# Side-chain substitutions in a minibinder against a replicative DNA helicase

A protein surface that mixes nonpolar patches with charged side chains poses a double problem: a binder must cover the former closely without burying the latter unpaired. The surface examined here, formed by helices and loops, belonged to the replicative DNA helicase of Aequoribacter fuscus, an enzyme that unwinds DNA for copying.

Target sequence, possibly a single domain of the protein: MFDEKLLAQIKRDTDMWQSPWHGLKHWSRVMVNGLSLAPETGADVDIIPYFALLHDCCRHDEYEDPLHGPRAASYAKKHRHLIQLDDYQFYLLIRACAGHTHALPGCRASFNDTIATCWDADRLDIGRVGLIVDERYLFTRAAKNRVFDLI

Starting minibinder, 91 residues: QKIRIVDDDGDKELSLEEFMERFGFDDSKDKDAPEEAKEVFKELGGGDKKELDKNKALEVLGILIFLYYDDDDDDDWEQEAKDEIENVYKQ

Predicted complex (target, then binder):
């Protein structure tokens, strides 16, 4: 379940929650995916719902918006008071948001289990735009195994 | 990798060396910024021999500006990043 105060703030600030591709339904599936992966990856389950809610909330475009990750991180910093995380957890959240769009496996940030899990949680939902999950772009073994089992 | 060779660009992609030269974070900011810039460039698929297109370079710069600038820099960071990238990719 998403934090109600933060969700209400997002709904006041943008209509993106209504998007069929990058809105609330997507955010909910990302949260479910991430919480499903966390027992295997060791990700911080307190961070995952915030990432799911925030990562796409500041999109200006449904297709190409290269700064929406950094914009989501900036939005989270502006609303820090609504986010019940300690400073290290918050750093992981904003780093996961900032780089979530194009990071590739092997990058240093993905060595953190929480960041990697957040990114995989998002990428496992690519079917919503008509694409097929490509396991080469997944970071965790847990997520790759889920794709292999579906194939 | 030493960064003094600037290929005056006629193309649409930016090398790590060109990126560091044009957007490198000097010693007046954070001693770790140059290494983090390299890591974020690599994060989006750039590297020693792999260049980035304009949109990916913009994403790298946006990440770095956000992560390394204080609250005052947050006022126009997005437009600042777009302006800097446009200067580099101007043809």
């Amino acid at each position: 379940m998403f934090d109600e105060k933060l969700l209400a703030q997002i709904k006041r600030d943008t209509d993106m929650w209504q998007s069929p591709w990058h809105g609330l339904k997507h955010w909910s599936r990302v949260m479910v995916n991430g919480l499903s992966l966390a027992p295997e990856t060791g990700a911080d389950v307190d961070i995952i719902p915030y990432f799911a809610l925030l990562h796409d909330c500041c999109r200006h475009d449904e297709y190409e918006d290269p700064l929406h990750g950094p914009r989501a991180a900036s939005y989270a910093k502006k609303h820090r008071h609504l986010i019940q995380l300690d400073d290290y957890q918050f750093y992981l959240l904003i780093r996961a948001c900032a780089g979530h769009t194009h990071a590739l496996p092997g990058c240093r940030a993905s060595f953190n289990d929480t960041i990697a899990t957040c990114w995989d949680a998002d990428r496992l939902d690519i079917g919503r735009v008509g694409l097929i999950v490509d396991e080469r772009y997944l970071f965790t073994r847990a997520a790759k195994n889920r794709v292999f089992d579906l194939i | 990798q030493k960064i003094r060779i600037v290929d005056d660009d006629g193309d649409k992609e930016l090398s790590l060396e060109e990126f560091m030269e044009r957007f490198g974070f000097d010693d007046s900011k954070d001693k770790d910024a140059p290494e983090e810039a390299k890591e974020v460039f690599k994060e989006l698929g750039g590297g020693d021999k792999k260049e980035l297109d304009k949109n990916k370079a913009l994403e790298v710069l946006g990440i770095l500006i956000f992560l390394y600038y204080d609250d005052d820099d947050d006022d126009d960071w997005e437009q600042e990043a777009k302006d800097e990238i446009e200067n580099v990719y101007k043809q």

All structures and changes in binding were computed, and none was measured. Each candidate was made from, and compared with, the current lead, meaning the best design up to that point. The first lead was the starting design, which could not be placed reliably on the target.

## 1. Leu44His and Gly45Val

Given Leu44His and Gly45Val, the candidate was expected to roughly equal the current lead in binding the target. The substitutions made a side chain in the binder's second helix more polar and stiffened a loop position. Neither design had a dependable placement, and the starting sequence was retained.

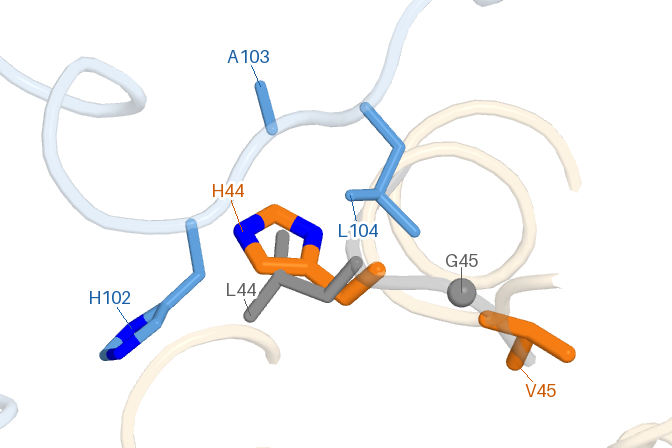
Leu44His and Gly45Val near target His102, Ala103 and Leu104, with old side chains gray, new ones orange and target residues blue. Only one of the repeated predictions is pictured each time, with dashes for its possible hydrogen bonds; only those that persist from model to model count as bonds in the text.

## 2. Glu39Asp and Glu78Trp

Our model suggested that Glu39Asp with Glu78Trp hindered recognition of the target. One acid was shortened in the binder's second helix, and another gave way to a large aromatic ring in the fourth. With both complexes uncertain, the loss could not be traced to either, and the pair was discarded.

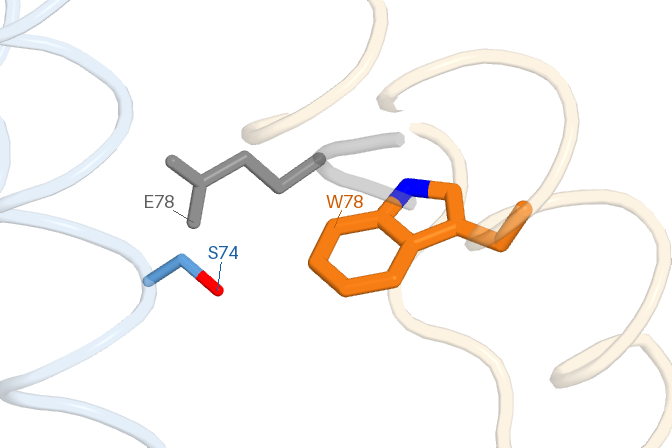
Glu78Trp and target Ser74, with the old binder superposed on the new pose.

## 3. Glu43Gln and Trp77Met

With Glu43Gln and Trp77Met, the binder was predicted to hold the target less firmly. Its second helix lost a negative charge, and its fourth exchanged a rigid ring for a flexible chain. No reliable contacts were available to explain the result, and neither substitution was kept.

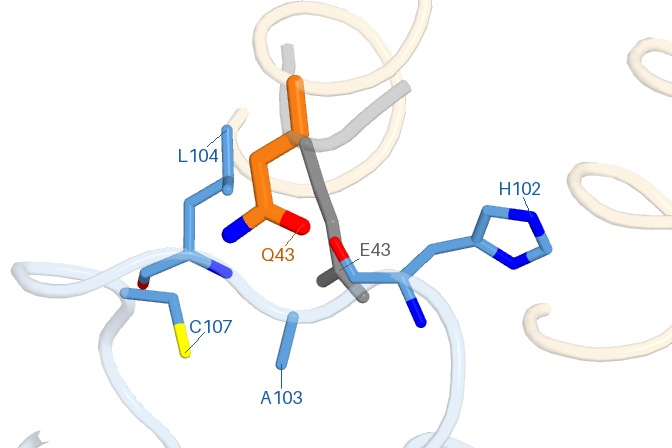
Glu43Gln and target His102, Ala103, Leu104 and Cys107, with the old binder superposed on the new pose.

## 4. Glu43Pro and Leu58Met

The Glu43Pro/Leu58Met form of the binder was modelled as gripping the target less tightly, and was set aside. Proline lacks a backbone amide hydrogen and may have disturbed the second helix, while methionine was a milder change in the third. The docking remained too uncertain to test that inference.

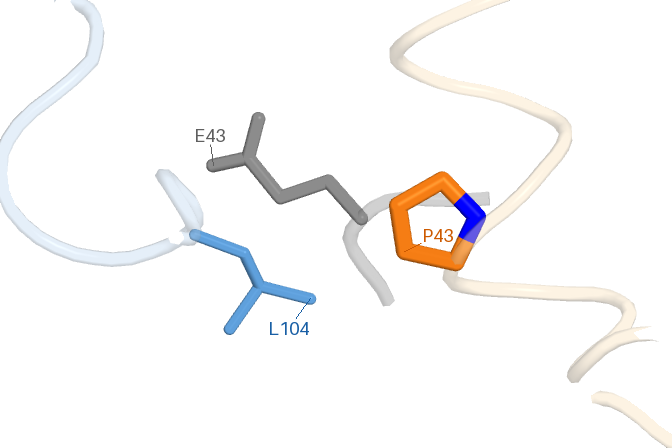
Glu43Pro and target Leu104, with the old binder superposed on the new pose.

## 5. Glu39Arg

The binder was modified through Glu39Arg alone, and its predicted affinity fell. This reversed a charge on the second helix, but without a trustworthy complex no particular repulsion could be identified. Glutamate was retained.

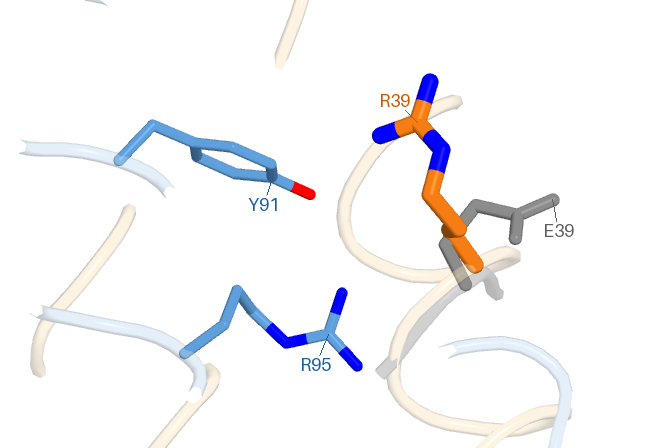
Glu39Arg and target Tyr91 and Arg95, with the old binder superposed on the new pose.

## 6. Glu39Ile and Leu58Ile

The Glu39Ile/Leu58Ile variant showed poorer predicted binding. Both substitutions put β-branched residues into binder helices, which generally accommodate them less readily than glutamate or leucine. The binding mode stayed unresolved, and the current lead stood.

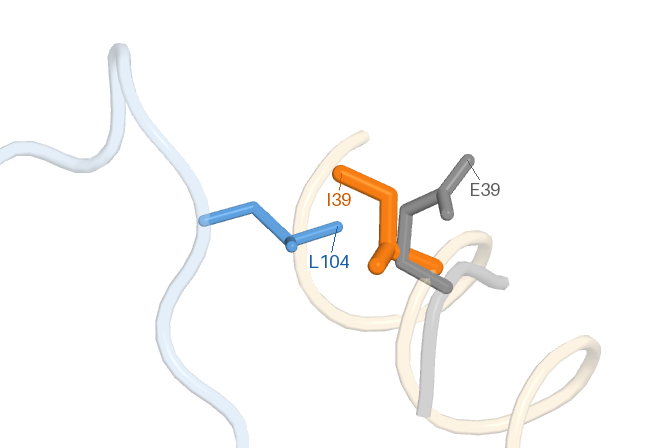
Glu39Ile and target Leu104, with the old binder superposed on the new pose.

## 7. Glu39Tyr

Given Glu39Tyr, the candidate was expected to fall short of the current lead, and it was dropped. No dependable contacts emerged. Because the shorter aspartate had also appeared in a losing candidate, this binder position may have needed both the reach and the charge of glutamate, although only arginine and tyrosine were tested alone.

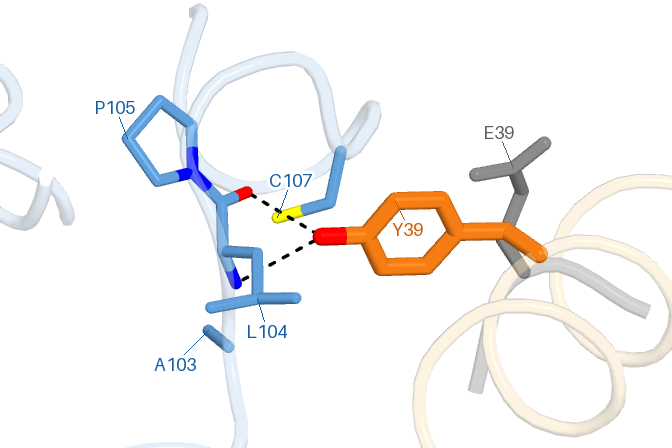
Glu39Tyr and target Ala103, Leu104, Pro105 and Cys107, with the old binder superposed on the new pose.

## 8. Glu59Pro

Our model suggested that Glu59Pro impaired recognition of the target. The substitution removed a carboxylate and placed a helix breaker in the binder's third helix. Either effect could have mattered, but the ill-defined complex could not distinguish them. It was not adopted.

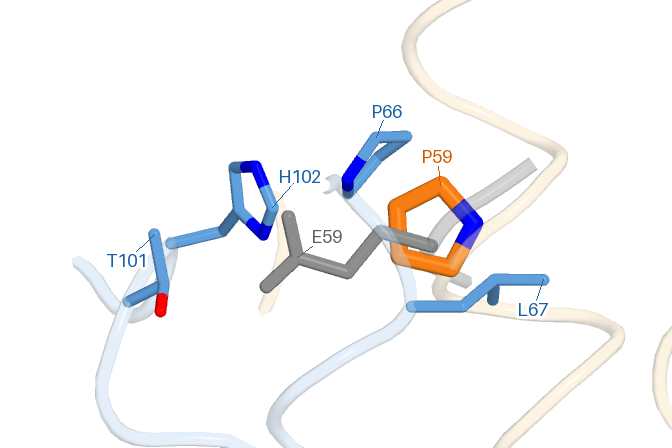
Glu59Pro beside target Pro66, Leu67, Thr101 and His102.

## 9. Leu58Ile and Gly62Asn

With Leu58Ile and Gly62Asn, the binder was predicted to hold the target less firmly. The pair altered successive turns of the third helix, adding β-branching at one and a polar side chain at the other. The candidate found no convincing placement that could explain the loss, and was rejected.

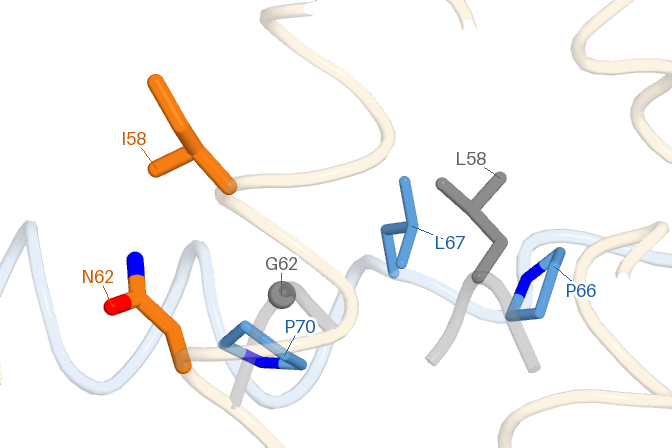
Gly62Asn and Leu58Ile beside target Pro66, Leu67 and Pro70.

## 10. Phe66Val and Asp71Leu

The Phe66Val/Asp71Leu form was predicted to grip the target far more tightly, and it became the current lead. A well-defined complex now appeared. Binder Val66, in the third helix, nestled against Pro70, Ala73 and Ser74 of a target helix and made a backbone hydrogen bond to target Lys77. Binder Leu71, in a loop, had no persistent contact with the target.

Valine plausibly fitted against these small residues where a phenyl ring was too bulky. However, replacing the loop aspartate could have helped indirectly, and neither substitution was tested alone.

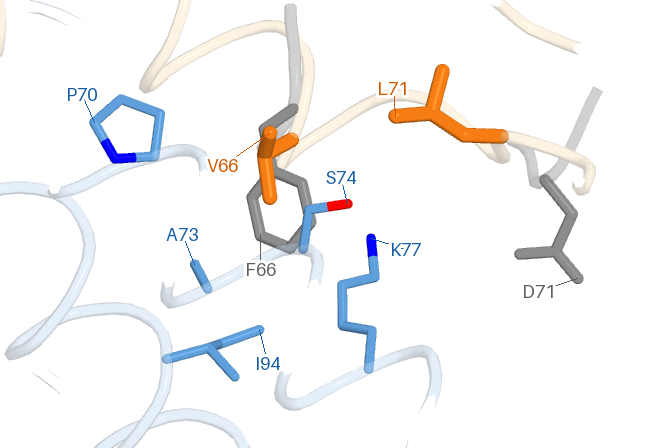
Phe66Val and Asp71Leu, shown with target Pro70, Ala73, Ser74, Lys77 and Ile94.

## 11. Asp8His and Leu67Glu

Asp8His and Leu67Glu were introduced together, and predicted affinity fell. Binder loop position 8 made no lasting target contact in either form. Binder Leu67, in the third helix, had rested against target Arg95, whereas glutamate only grazed Lys77, Tyr91 and Arg95 and formed no salt bridge.

The aliphatic stem of arginine can serve as a packing surface, so lost nonpolar contact was a plausible cause. Binder Val66 gained packing against target Lys77, but the candidate was not carried forward.

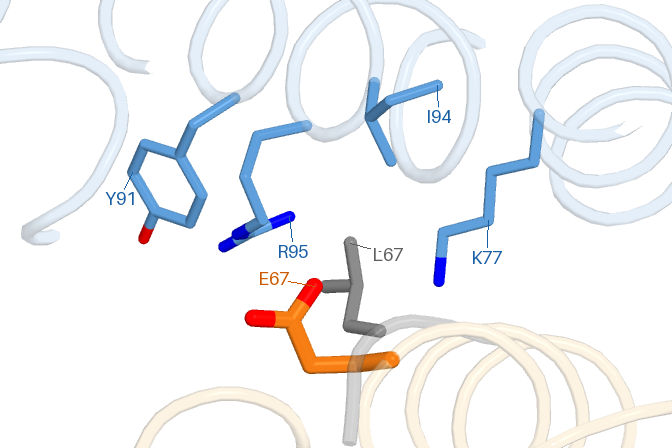
Leu67Glu beside target Lys77, Tyr91, Ile94 and Arg95.

## 12. Leu44Tyr and Trp77Asn

The Leu44Tyr/Trp77Asn variant showed much poorer predicted binding and was discarded. Binder Leu44 had touched target His102; tyrosine kept that contact, reached Gly99 and Ala103, and hydrogen-bonded to the Gly99 backbone. Binder Trp77 had covered target Leu67, Pro70, Arg71 and Ser74, all of which asparagine relinquished.

The binder also shifted. Its Leu58 met target Pro66, and its Glu59 gained hydrogen bonds to the backbone of target Thr101 and His102. Meanwhile, binder Glu43 lost its packing against target Ala103 and its backbone bond to Leu104, and binder Val66 left target Pro70. The new contacts apparently could not offset losing the broad indole surface, though the bulkier tyrosine may also have contributed to the displacement.

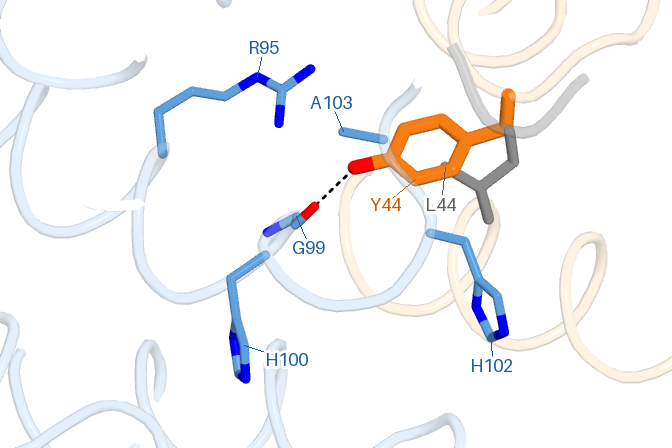
Leu44Tyr beside target Arg95, Gly99, His100, His102 and Ala103.

## 13. Lys29Glu and Leu44Val

Given Lys29Glu and Leu44Val, the candidate was expected to bind about as well as the current lead, which therefore stayed in place. Binder loop position 29 engaged the target in neither form, and valine preserved the contact that leucine had made with target His102. A smaller aliphatic group thus seemed sufficient there. A new salt bridge between binder Glu36 and target Arg95 brought no evident net benefit.

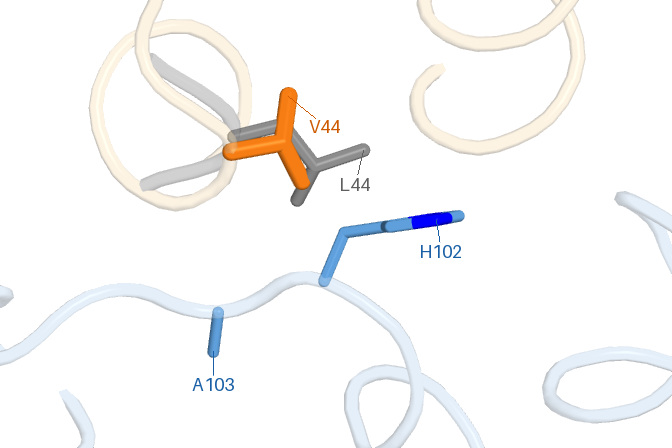
Leu44Val beside target His102 and Ala103.

## 14. Glu43Ser

Our model suggested that Glu43Ser weakened recognition of the target, so glutamate was kept. Binder Glu43 had formed a salt bridge with target Arg95, lain against Ala103 and Cys107, and shared a backbone-to-backbone hydrogen bond with Leu104. Serine retained the backbone bond and the Cys107 contact but lost the other two.

Binder Glu36 and Glu39 gained salt bridges to target Arg95 and Arg108, respectively, without making up the deficit. Position 43 therefore appeared to benefit from a long acidic side chain, consistent with the earlier losses in candidates carrying glutamine or proline.

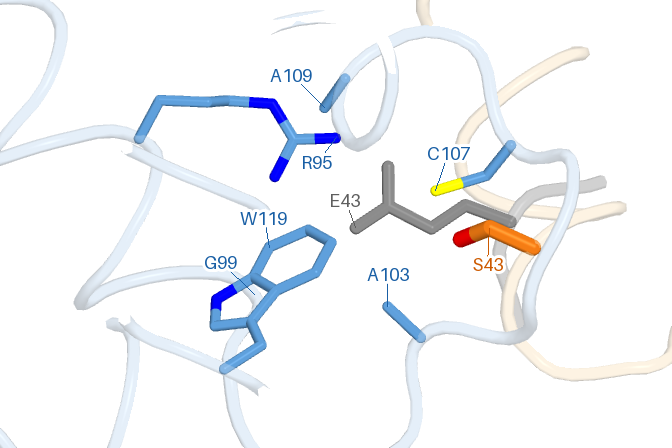
Glu43Ser beside target Arg95, Gly99, Ala103, Cys107, Ala109 and Trp119.

## 15. Glu59Asp and Leu67Arg

With Glu59Asp and Leu67Arg, the binder was predicted to hold the target far less firmly, and both were rejected. Binder Glu59 had lain against target His102 and hydrogen-bonded to it, while binder Leu67 had contacted target Arg95. The candidate could no longer be docked with confidence. Aspartate may have been too short to reach the histidine, and arginine may have been repelled by Arg95, but these effects were not separated.

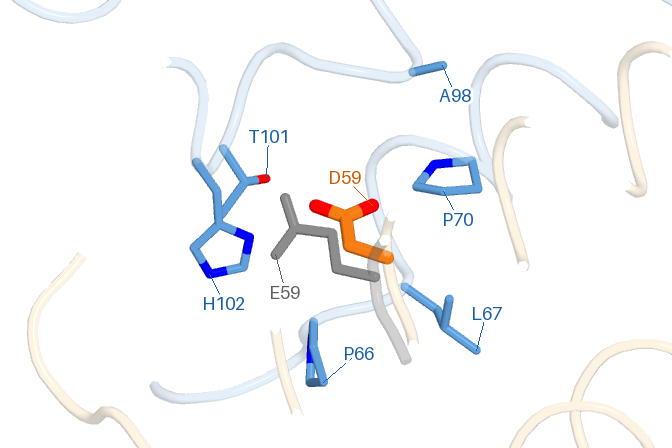
Glu59Asp beside target Pro66, Leu67, Pro70, Ala98, Thr101 and His102.

## 16. Tyr69Glu

The Tyr69Glu form was modelled as gripping the target more tightly, and it became the current lead. At this binder loop position, tyrosine and glutamate alike only brushed target Lys77, so direct contacts did not explain the gain. Longer-range attraction to the basic residues of the site, or a change in the loop's preferred shape, was possible.

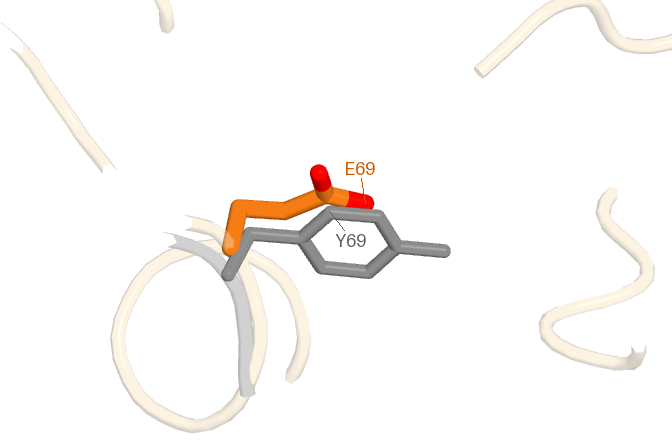
Tyr69Glu, with no target residue close enough to be drawn.

## 17. Glu43Ser and Asn55Glu

The binder was modified through Glu43Ser and Asn55Glu, and its predicted affinity fell sharply. The candidate lost its well-defined placement and was not kept. In the current lead, binder Glu43 paired with target Arg95, while binder Asn55, in the third helix, hydrogen-bonded to target Glu64 and touched Pro66.

Glutamate at position 55 would have faced a like charge without an amide to donate a hydrogen bond. This probably compounded the cost of Glu43Ser, which had been milder alone, although in the preceding lead.

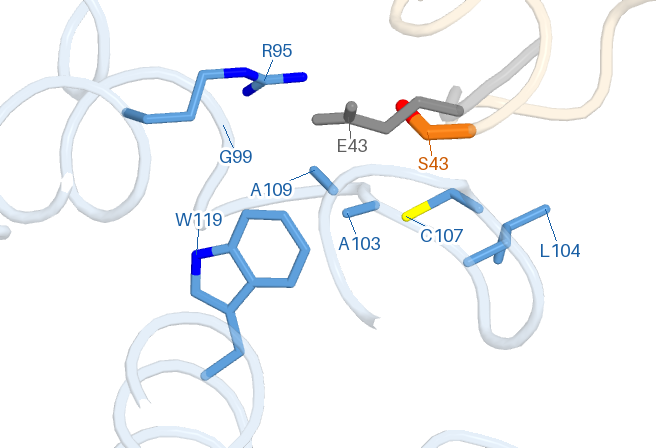
Glu43Ser with target Arg95, Gly99, Ala103, Leu104, Cys107, Ala109 and Trp119, the variant being superposed on the earlier design's pose.

## The final design and what the predictions favored

The best design was candidate 16, carrying Phe66Val, Tyr69Glu and Asp71Leu. It had a confidently modelled interface and was predicted to bind far better than the starting design.

Final sequence: QKIRIVDDDGDKELSLEEFMERFGFDDSKDKDAPEEAKEVFKELGGGDKKELDKNKALEVLGILIVLYEDLDDDDDWEQEAKDEIENVYKQ

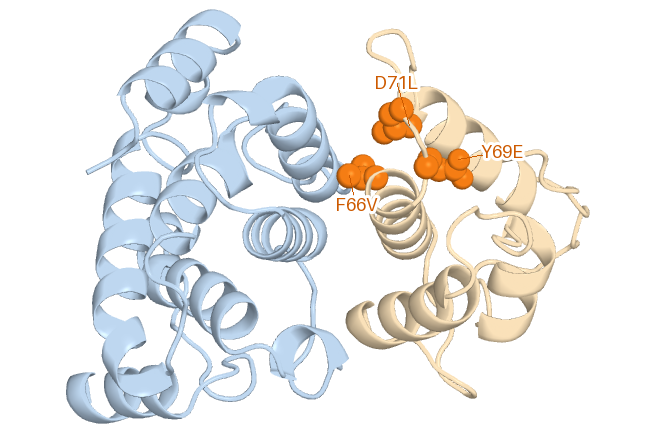
The whole final complex, with the target pale blue, the binder pale orange and side chains that differ from the start as orange spheres.

Over the target's helical surface, the predictions favored nonpolar side chains of suitable size. These were a compact valine at binder position 66 against target Pro70, a broad tryptophan at 77 across target Leu67, Pro70, Arg71 and Ser74, and leucine at 67 against target Arg95. Binder Leu58, Ile63 and Lys82 added packing, and either leucine or valine appeared adequate at 44, beside target His102.

Around this patch, the predictions favored long acids facing arginines: binder Glu43 with target Arg95 and, on weaker evidence, Glu36 and Glu39 at Arg108 and Glu78 with Arg71. Target His102 was met by binder Glu59 and Lys56, and acidic target Glu64 by the neutral hydrogen-bond donor Asn55. In the binder loop, glutamate was preferred to tyrosine at 69, and Leu71 accompanied Val66.

The changes to avoid, judged partly from paired substitutions, were shortening the acids at binder positions 43 and 59, replacing Glu39 or Trp77, placing a charge of either sign at 67, setting an acid opposite target Glu64, and putting proline into the interface helices.